The target was a CBS domain-containing protein from Acidobacteriota, possibly a single domain of it: MTIKDLIDSRKDFYSIADDVTVHEAARYLREKEIRSVGVCDRQGKLLGVVSQSDISDKVAAENKCPAWMRVSEIMTSELTVVPPETSLDECVRLMEKHRFFHLPVVDQQGQYRGMISVRDILTVIALDEKARADMLESFMFPQR

The starting design was a 64-residue minibinder: SDDRDQAALFRNMRLNGAVAQRIEELVAEGSPEAIEEAMRLGRRLHRITQAIERIHRRMGPRRD

Computed backbone of the complex, before any changes:
């Protein structure tokens, strides 16, 4: 199973521009109830990722004013990304290897397609386990 | 600790995938012996899934 199906099934797509203020980014994260978001240019190319911990560590802990900073100043721009065709198993391997809890998804055209989180993968695992359990039970209790 | 829980979480997620794949292979084979083994692995897979859920609940909010 690939992450393309997971990404394509989503109703919501989240991204912010690189020239928004850190204040605006913080409000976006709160309003969307997400912990990290891709930062894109006007063409939809991924430039970086900004997270709640970036804001806490690089702005609040530094006693800086988020209204006077651009998100590009604090975002992570050296990224490990995956194409939509990447398997879930490979995503877990990458998350484990690099200690990531999110992976940005970028297609062959350079377009940002969204973010895969550990929570997203856990949801898939639970759904797959239920479906498989139902299938295996059919061998024990055949029905007409 | 958080480090131990994180390692256990990812290890169990990888194990879940491997056992699930083996079950699919056995069901495709379809012999009575393969189906019996698939059902045994199905019970193991359920325990792995429960462990994943338990570990994740224990970890709380994660840093990005």
């Amino acid at each position: 199973m690939t992450i393309k199906d997971l990404i394509d099934s989503r109703k919501d797509f989240y991204s912010i521009a690189d020239d928004v203020t850190v204040h605006e980014a913080a409000r976006y994260l709160r309003e969307k109830e997400i912990r990290s978001v891709g930062v894109c240019d006007r063409q939809g190319k991924l430039l970086g990722v900004v997270s709640q911990s970036d804001i806490s560590d690089k702005v609040a802990a530094e006693n800086k004013c988020p209204a006077w900073m651009r998100v590009s100043e604090i975002m992570t721009s050296e990224l490990t990304v995956v194409p939509p065709e990447t398997s879930l198993d490979e995503c877990v391997r990458l998350m484990e290897k690099h200690r990531f809890f999110h992976l940005p998804v970028v297609d062959q055209q350079g377009q940002y397609r969204g973010m895969i989180s550990v929570r997203d993968i856990l949801t898939v695992i639970a759904l797959d386990e239920k479906a498989r359990a139902d299938m295996l039970e059919s061998f024990m209790f055949p029905q007409r | 600790s958080d480090d131990r829980d994180q390692a256990a979480l990812f290890r169990n997620m990888r194990l879940n995938g491997a056992v699930a794949q083996r079950i699919e292979e056995l069901v495709a084979e379809g012999s009575p012996e393969a189906i019996e083994e698939a059902m045994r692995l199905g019970r193991r897979l359920h325990r792995i899934t429960q462990a994943i859920e338990r570990i994740h609940r224990r970890m709380g909010p994660r840093r990005d």

The site was mostly helical, running from the target's Val92, Met95 and loop residue Phe101, past Leu122 and Glu129, to Leu136 and Phe139. The binder lay along it with two helices and a short tail. Every structure and outcome here was computed from models of the two proteins together, and none was measured.

Our first candidate carried G42A, in the binder's second helix, where the glycine just grazed the target's Leu136. It ranked worse, and the start remained the running best. The model could not place this binder reliably; perhaps there was no room for even a methyl group.

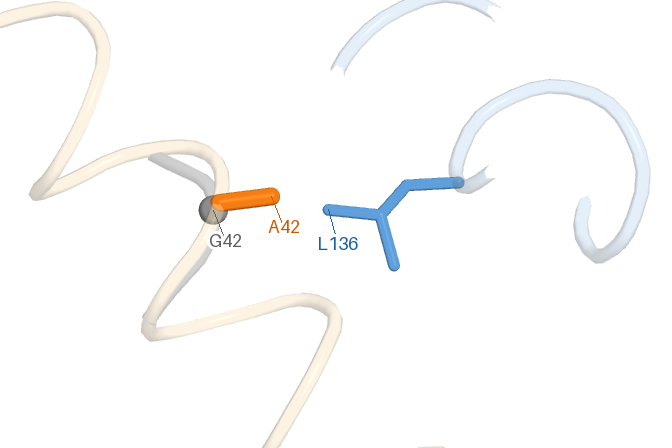
G42A is overlaid on the earlier pose near target Leu136, with the old residue gray, the new orange and the target blue. Each close-up shows one of several predicted models, with close polar atoms joined by dashes; a bond that most other predictions lack is treated as absent in the text.

A turn away, A38F replaced an alanine that also brushed the target's Leu136. The calculation disfavored it. Again no dependable pose emerged, so crowding by the ring was only a guess.

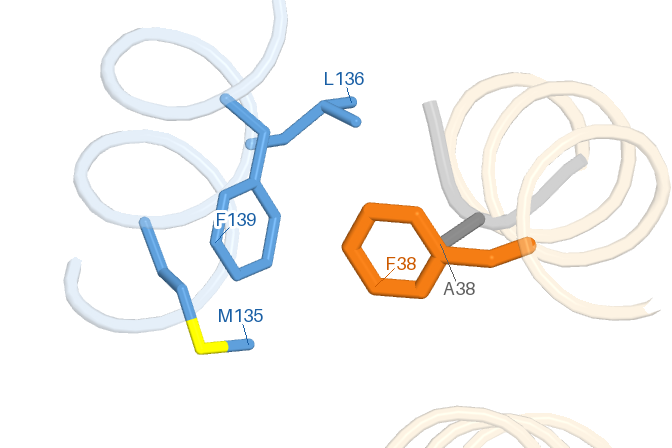
A38F is shown with target Met135, Leu136 and Phe139.

In the tail, R63A removed an arginine that formed a salt bridge with the target's Asp57. The modelled interaction got stronger, and this candidate became the running best. Ala63 rested against the target's Phe101, and the binder's Gln6 gained a hydrogen bond to the target backbone at Arg99, although the tail lost contacts with target Arg35 and Ser51. The small side chain probably let the tail settle differently.

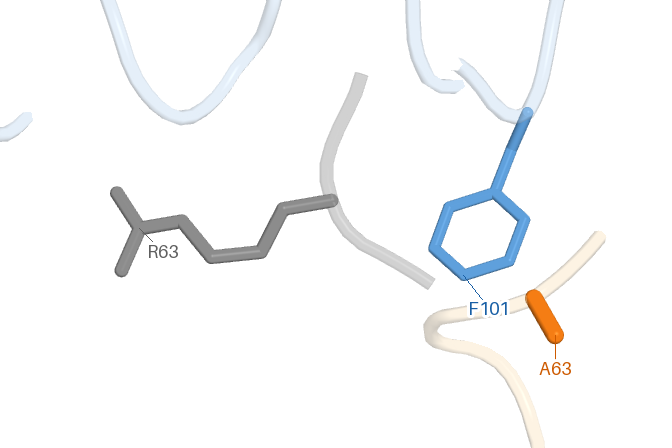
R63A is shown beside target Phe101, with the old binder overlaid on the new pose.

T49H changed a second-helix threonine lying against the target's Glu129. The ranking hardly moved, and the swap was not kept. Histidine reached target Ala126 as well as Glu129, but the binder's Gln6 lost its new hydrogen bond, so gains and losses may have cancelled.

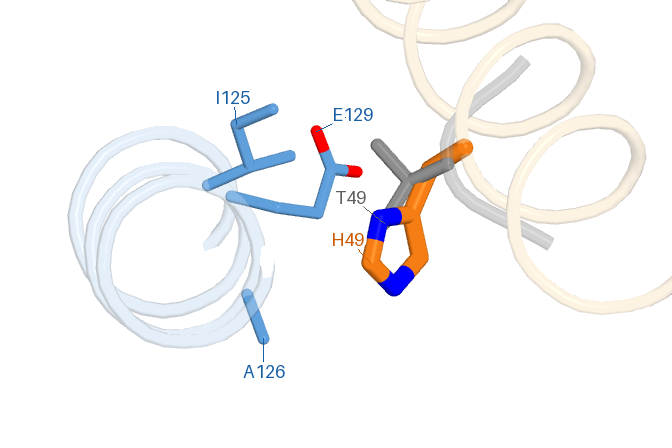
T49H appears with target Ile125, Ala126 and Glu129.

Near the end of that helix, M59R replaced a methionine that leaned on the target's Phe101. This candidate ranked far worse. It had no trustworthy pose, but a charged group was plausibly a poor substitute for a nonpolar contact.

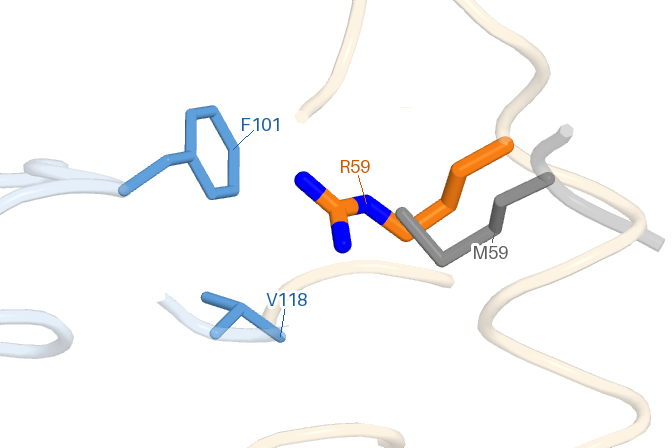
M59R is shown with target Phe101 and Val118.

E53F altered a second-helix glutamate with no consistent partner on the target. The calculation favored it, making it the running best. The ring lay against target Leu122 and Ala126. Covering that nonpolar patch apparently outweighed two losses: the contact of binder Met13 with target Leu122, and the salt bridge from binder Glu24 to target Arg132.

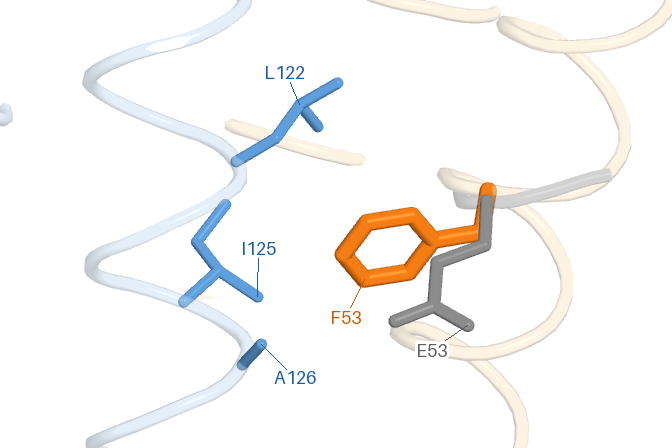
E53F appears with target Leu122, Ile125 and Ala126.

In the first helix, F10N replaced a phenylalanine nestled among the target's Met95, Glu96, Phe101 and Val118. The modelled interaction got far weaker. The binder's placement became uncertain, probably because a small polar amide could not fill that largely hydrophobic pocket.

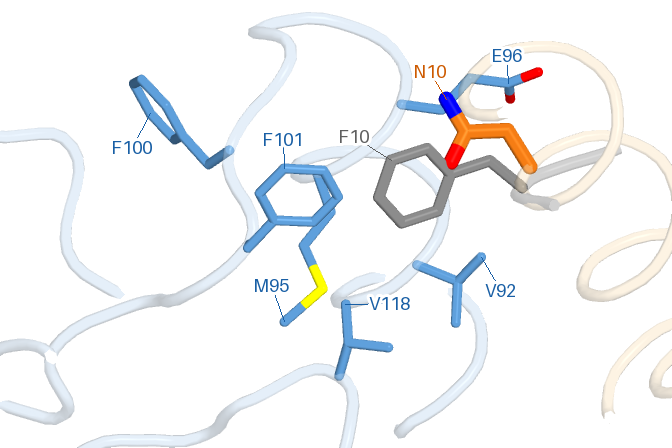
F10N is overlaid on the earlier pose among target Met95, Glu96, Phe101 and Val118.

At the start of the same helix, D2F changed an aspartate that made no lasting target contact. It ranked far better and joined R63A and E53F in the running best. Phe2 met the target's Phe101, while binder Met13 traded target Ile125 for Leu122. The likely benefit was another aromatic ring helping to shield Phe101 from water.

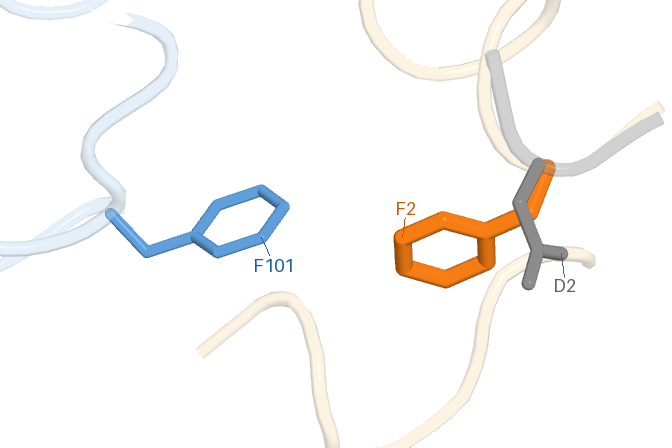
D2F is shown beside target Phe101.

D64F replaced the binder's terminal aspartate, which by now made backbone-to-backbone hydrogen bonds with the target's Val118 and Arg119, plus a salt bridge to that arginine. The swap was strongly disfavored by the calculation. Phenylalanine lay against target Arg35 and Arg119 but kept none of those polar links, suggesting that this basic patch suited an acid.

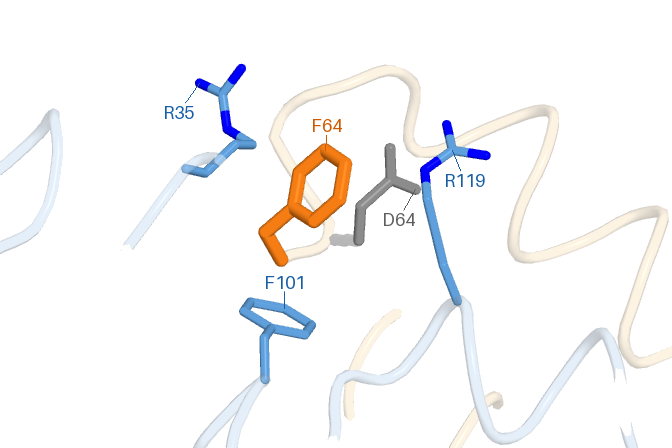
D64F appears with target Arg35, Phe101 and Arg119.

L9E changed a first-helix leucine that only skimmed the target's Val118. The candidate ranked far worse. With no reliable pose, and so slight an original contact, the size of the drop went unexplained; a charge beside the hydrophobic cluster may have been costly.

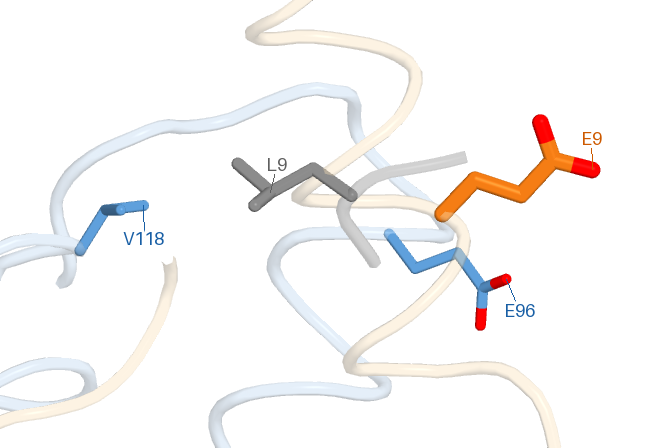
L9E is overlaid on the earlier pose near target Glu96 and Val118.

T49R returned to the threonine that touched, and now hydrogen-bonded to, the target's Glu129. It ranked level with the running best and was not carried forward. Arginine formed salt bridges with target Asp128 and Glu129, but sat near the positive Arg132, and the binder's Ile23 and Val27 lost their target contacts. Those costs seemingly offset the new bridges.

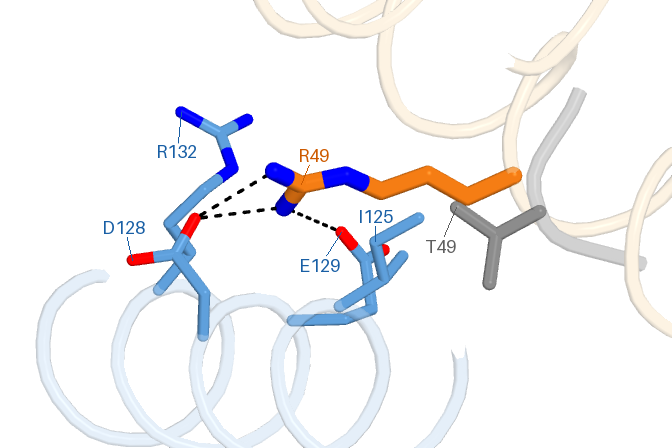
T49R is shown with target Ile125, Asp128, Glu129 and Arg132.

F10H put histidine in place of the phenylalanine held by the target's Met95, Glu96, Phe101 and Val118. The calculation heavily disfavored it. Histidine hydrogen-bonded to the target backbone at Phe100 but lost touch with Phe101 and Val118. Together with the asparagine result, this suggested that the pocket needed a large nonpolar side chain.

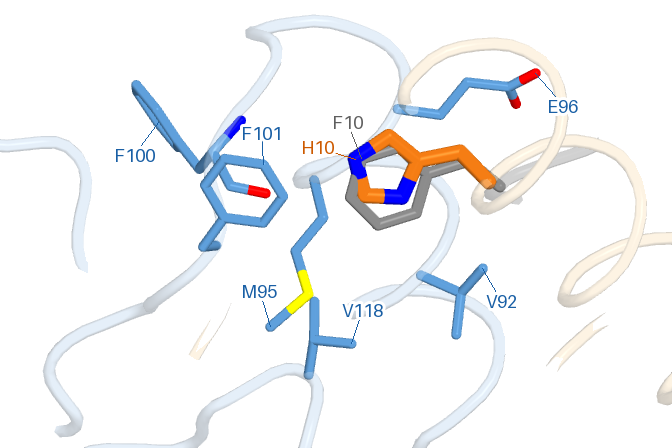
F10H appears among target Met95, Glu96, Phe100, Phe101 and Val118.

F53Q exchanged the ring covering the target's Leu122 and Ala126 for glutamine. The modelled interaction got weaker, so Phe53 stayed. Glutamine scarcely reached Ala126, and binder Asp64 lost its backbone hydrogen bonds. Like the original glutamate, glutamine was presumably too polar for this patch.

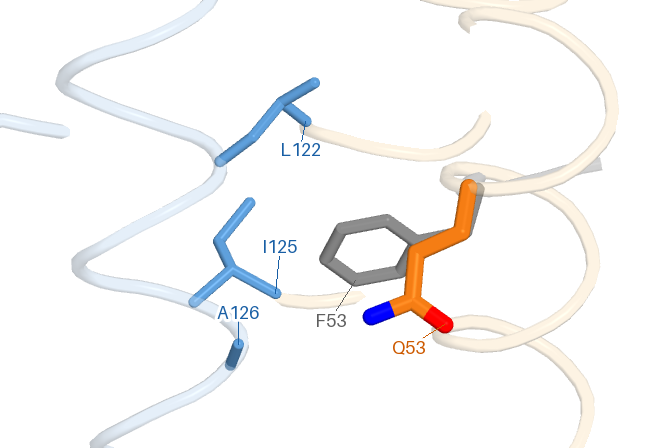
F53Q is shown with target Leu122, Ile125 and Ala126.

H46R replaced a second-helix histidine that hydrogen-bonded to the target's Glu129. The calculation was indifferent, and the running best stood. Arginine touched Glu129 without that bond, hinting that the bond contributed little.

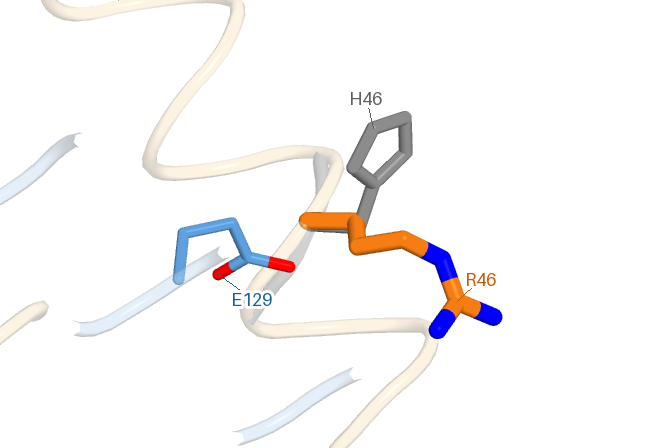
H46R appears beside target Glu129.

M59E put an acid where methionine rested on the target's Phe101. It ranked far worse. Glutamate made only glancing contact with the ring, binder Ala63 came off it too, and binder Asp64 lost its backbone hydrogen bonds. Since both charges had fared badly here, the likeliest cause was lost hydrophobic packing.

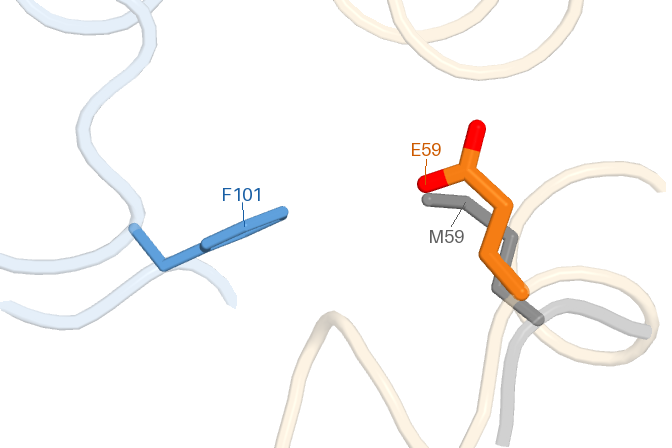
M59E is shown beside target Phe101.

H46N revisited the histidine bonded to the target's Glu129. The modelled interaction was essentially unchanged, and histidine stayed. Asparagine preserved the hydrogen bond, and the position appeared to accept quite different polar side chains.

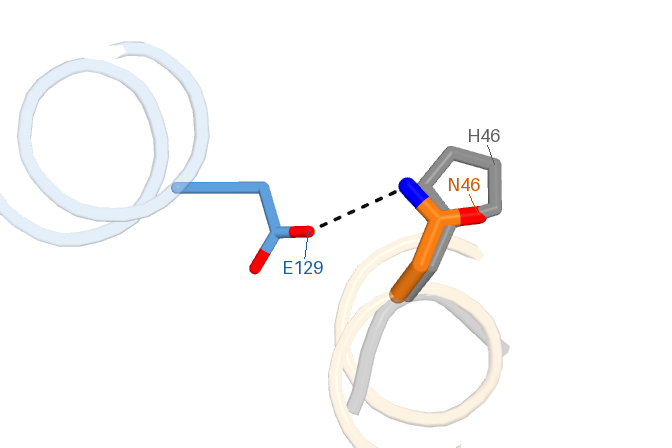
H46N appears beside target Glu129.

N16K changed a first-helix asparagine in faint contact with the target's Ile125. This candidate ranked worse than the running best. Lysine lay more fully against Ile125 but brought its charge near target Arg132, and repulsion probably outweighed the packing.

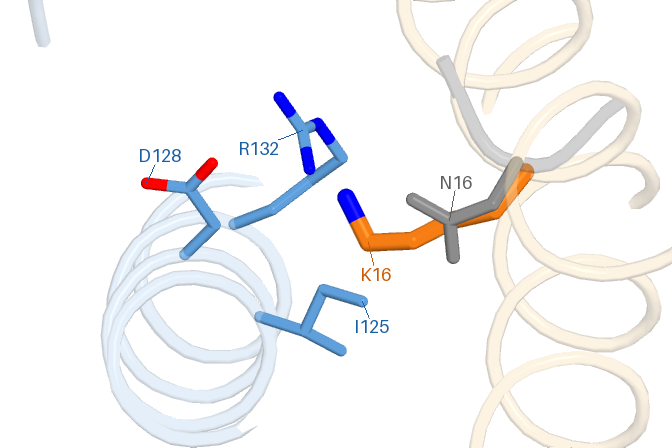
N16K is shown with target Ile125, Asp128 and Arg132.

In the tail, R62Q replaced an arginine that lightly touched the target's Arg35 and Phe101. It ranked about the same and was not kept. Glutamine was just as loosely engaged, which may explain the tie, though binder Asp64 gained a backbone hydrogen bond to target Ser117.

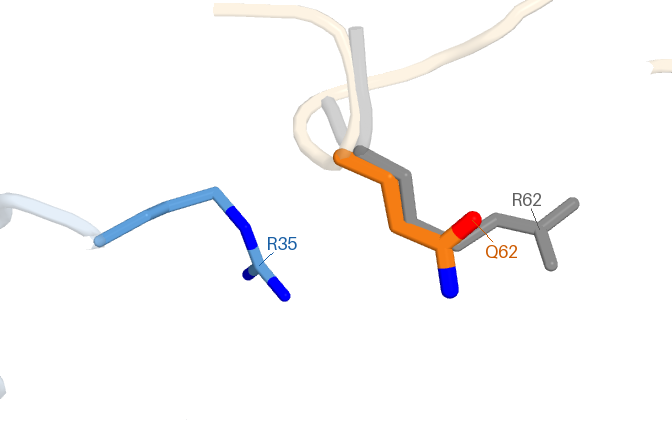
R62Q appears beside target Arg35.

The overall best therefore carried D2F, E53F and R63A. It ranked far better than the start, with a confidently predicted interface, and its sequence was: SFDRDQAALFRNMRLNGAVAQRIEELVAEGSPEAIEEAMRLGRRLHRITQAIFRIHRRMGPRAD

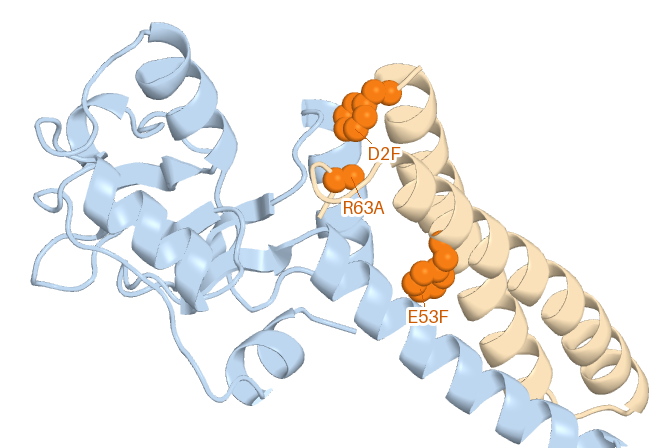
The final complex shows the target in pale blue, the binder in pale orange and the changed side chains as orange spheres.

So what did this target want? Above all, the predictions favored nonpolar cover around its Phe101, supplied by the binder's Phe2, Phe10 and Met59, with a small alanine at 63. They also favored a ring at binder position 53, over target Leu122 and Ala126, and an aspartate at 64, facing target Arg119. Binder positions 46, 49 and 62 tolerated the polar alternatives tried, without gain.

The predictions argued against polar replacements at binder positions 10 and 53, either charge at 59, an acid in place of Leu9, a ring at 64 and a positive charge at 16, near target Arg132. They also favored leaving the binder's Ala38 and Gly42 small.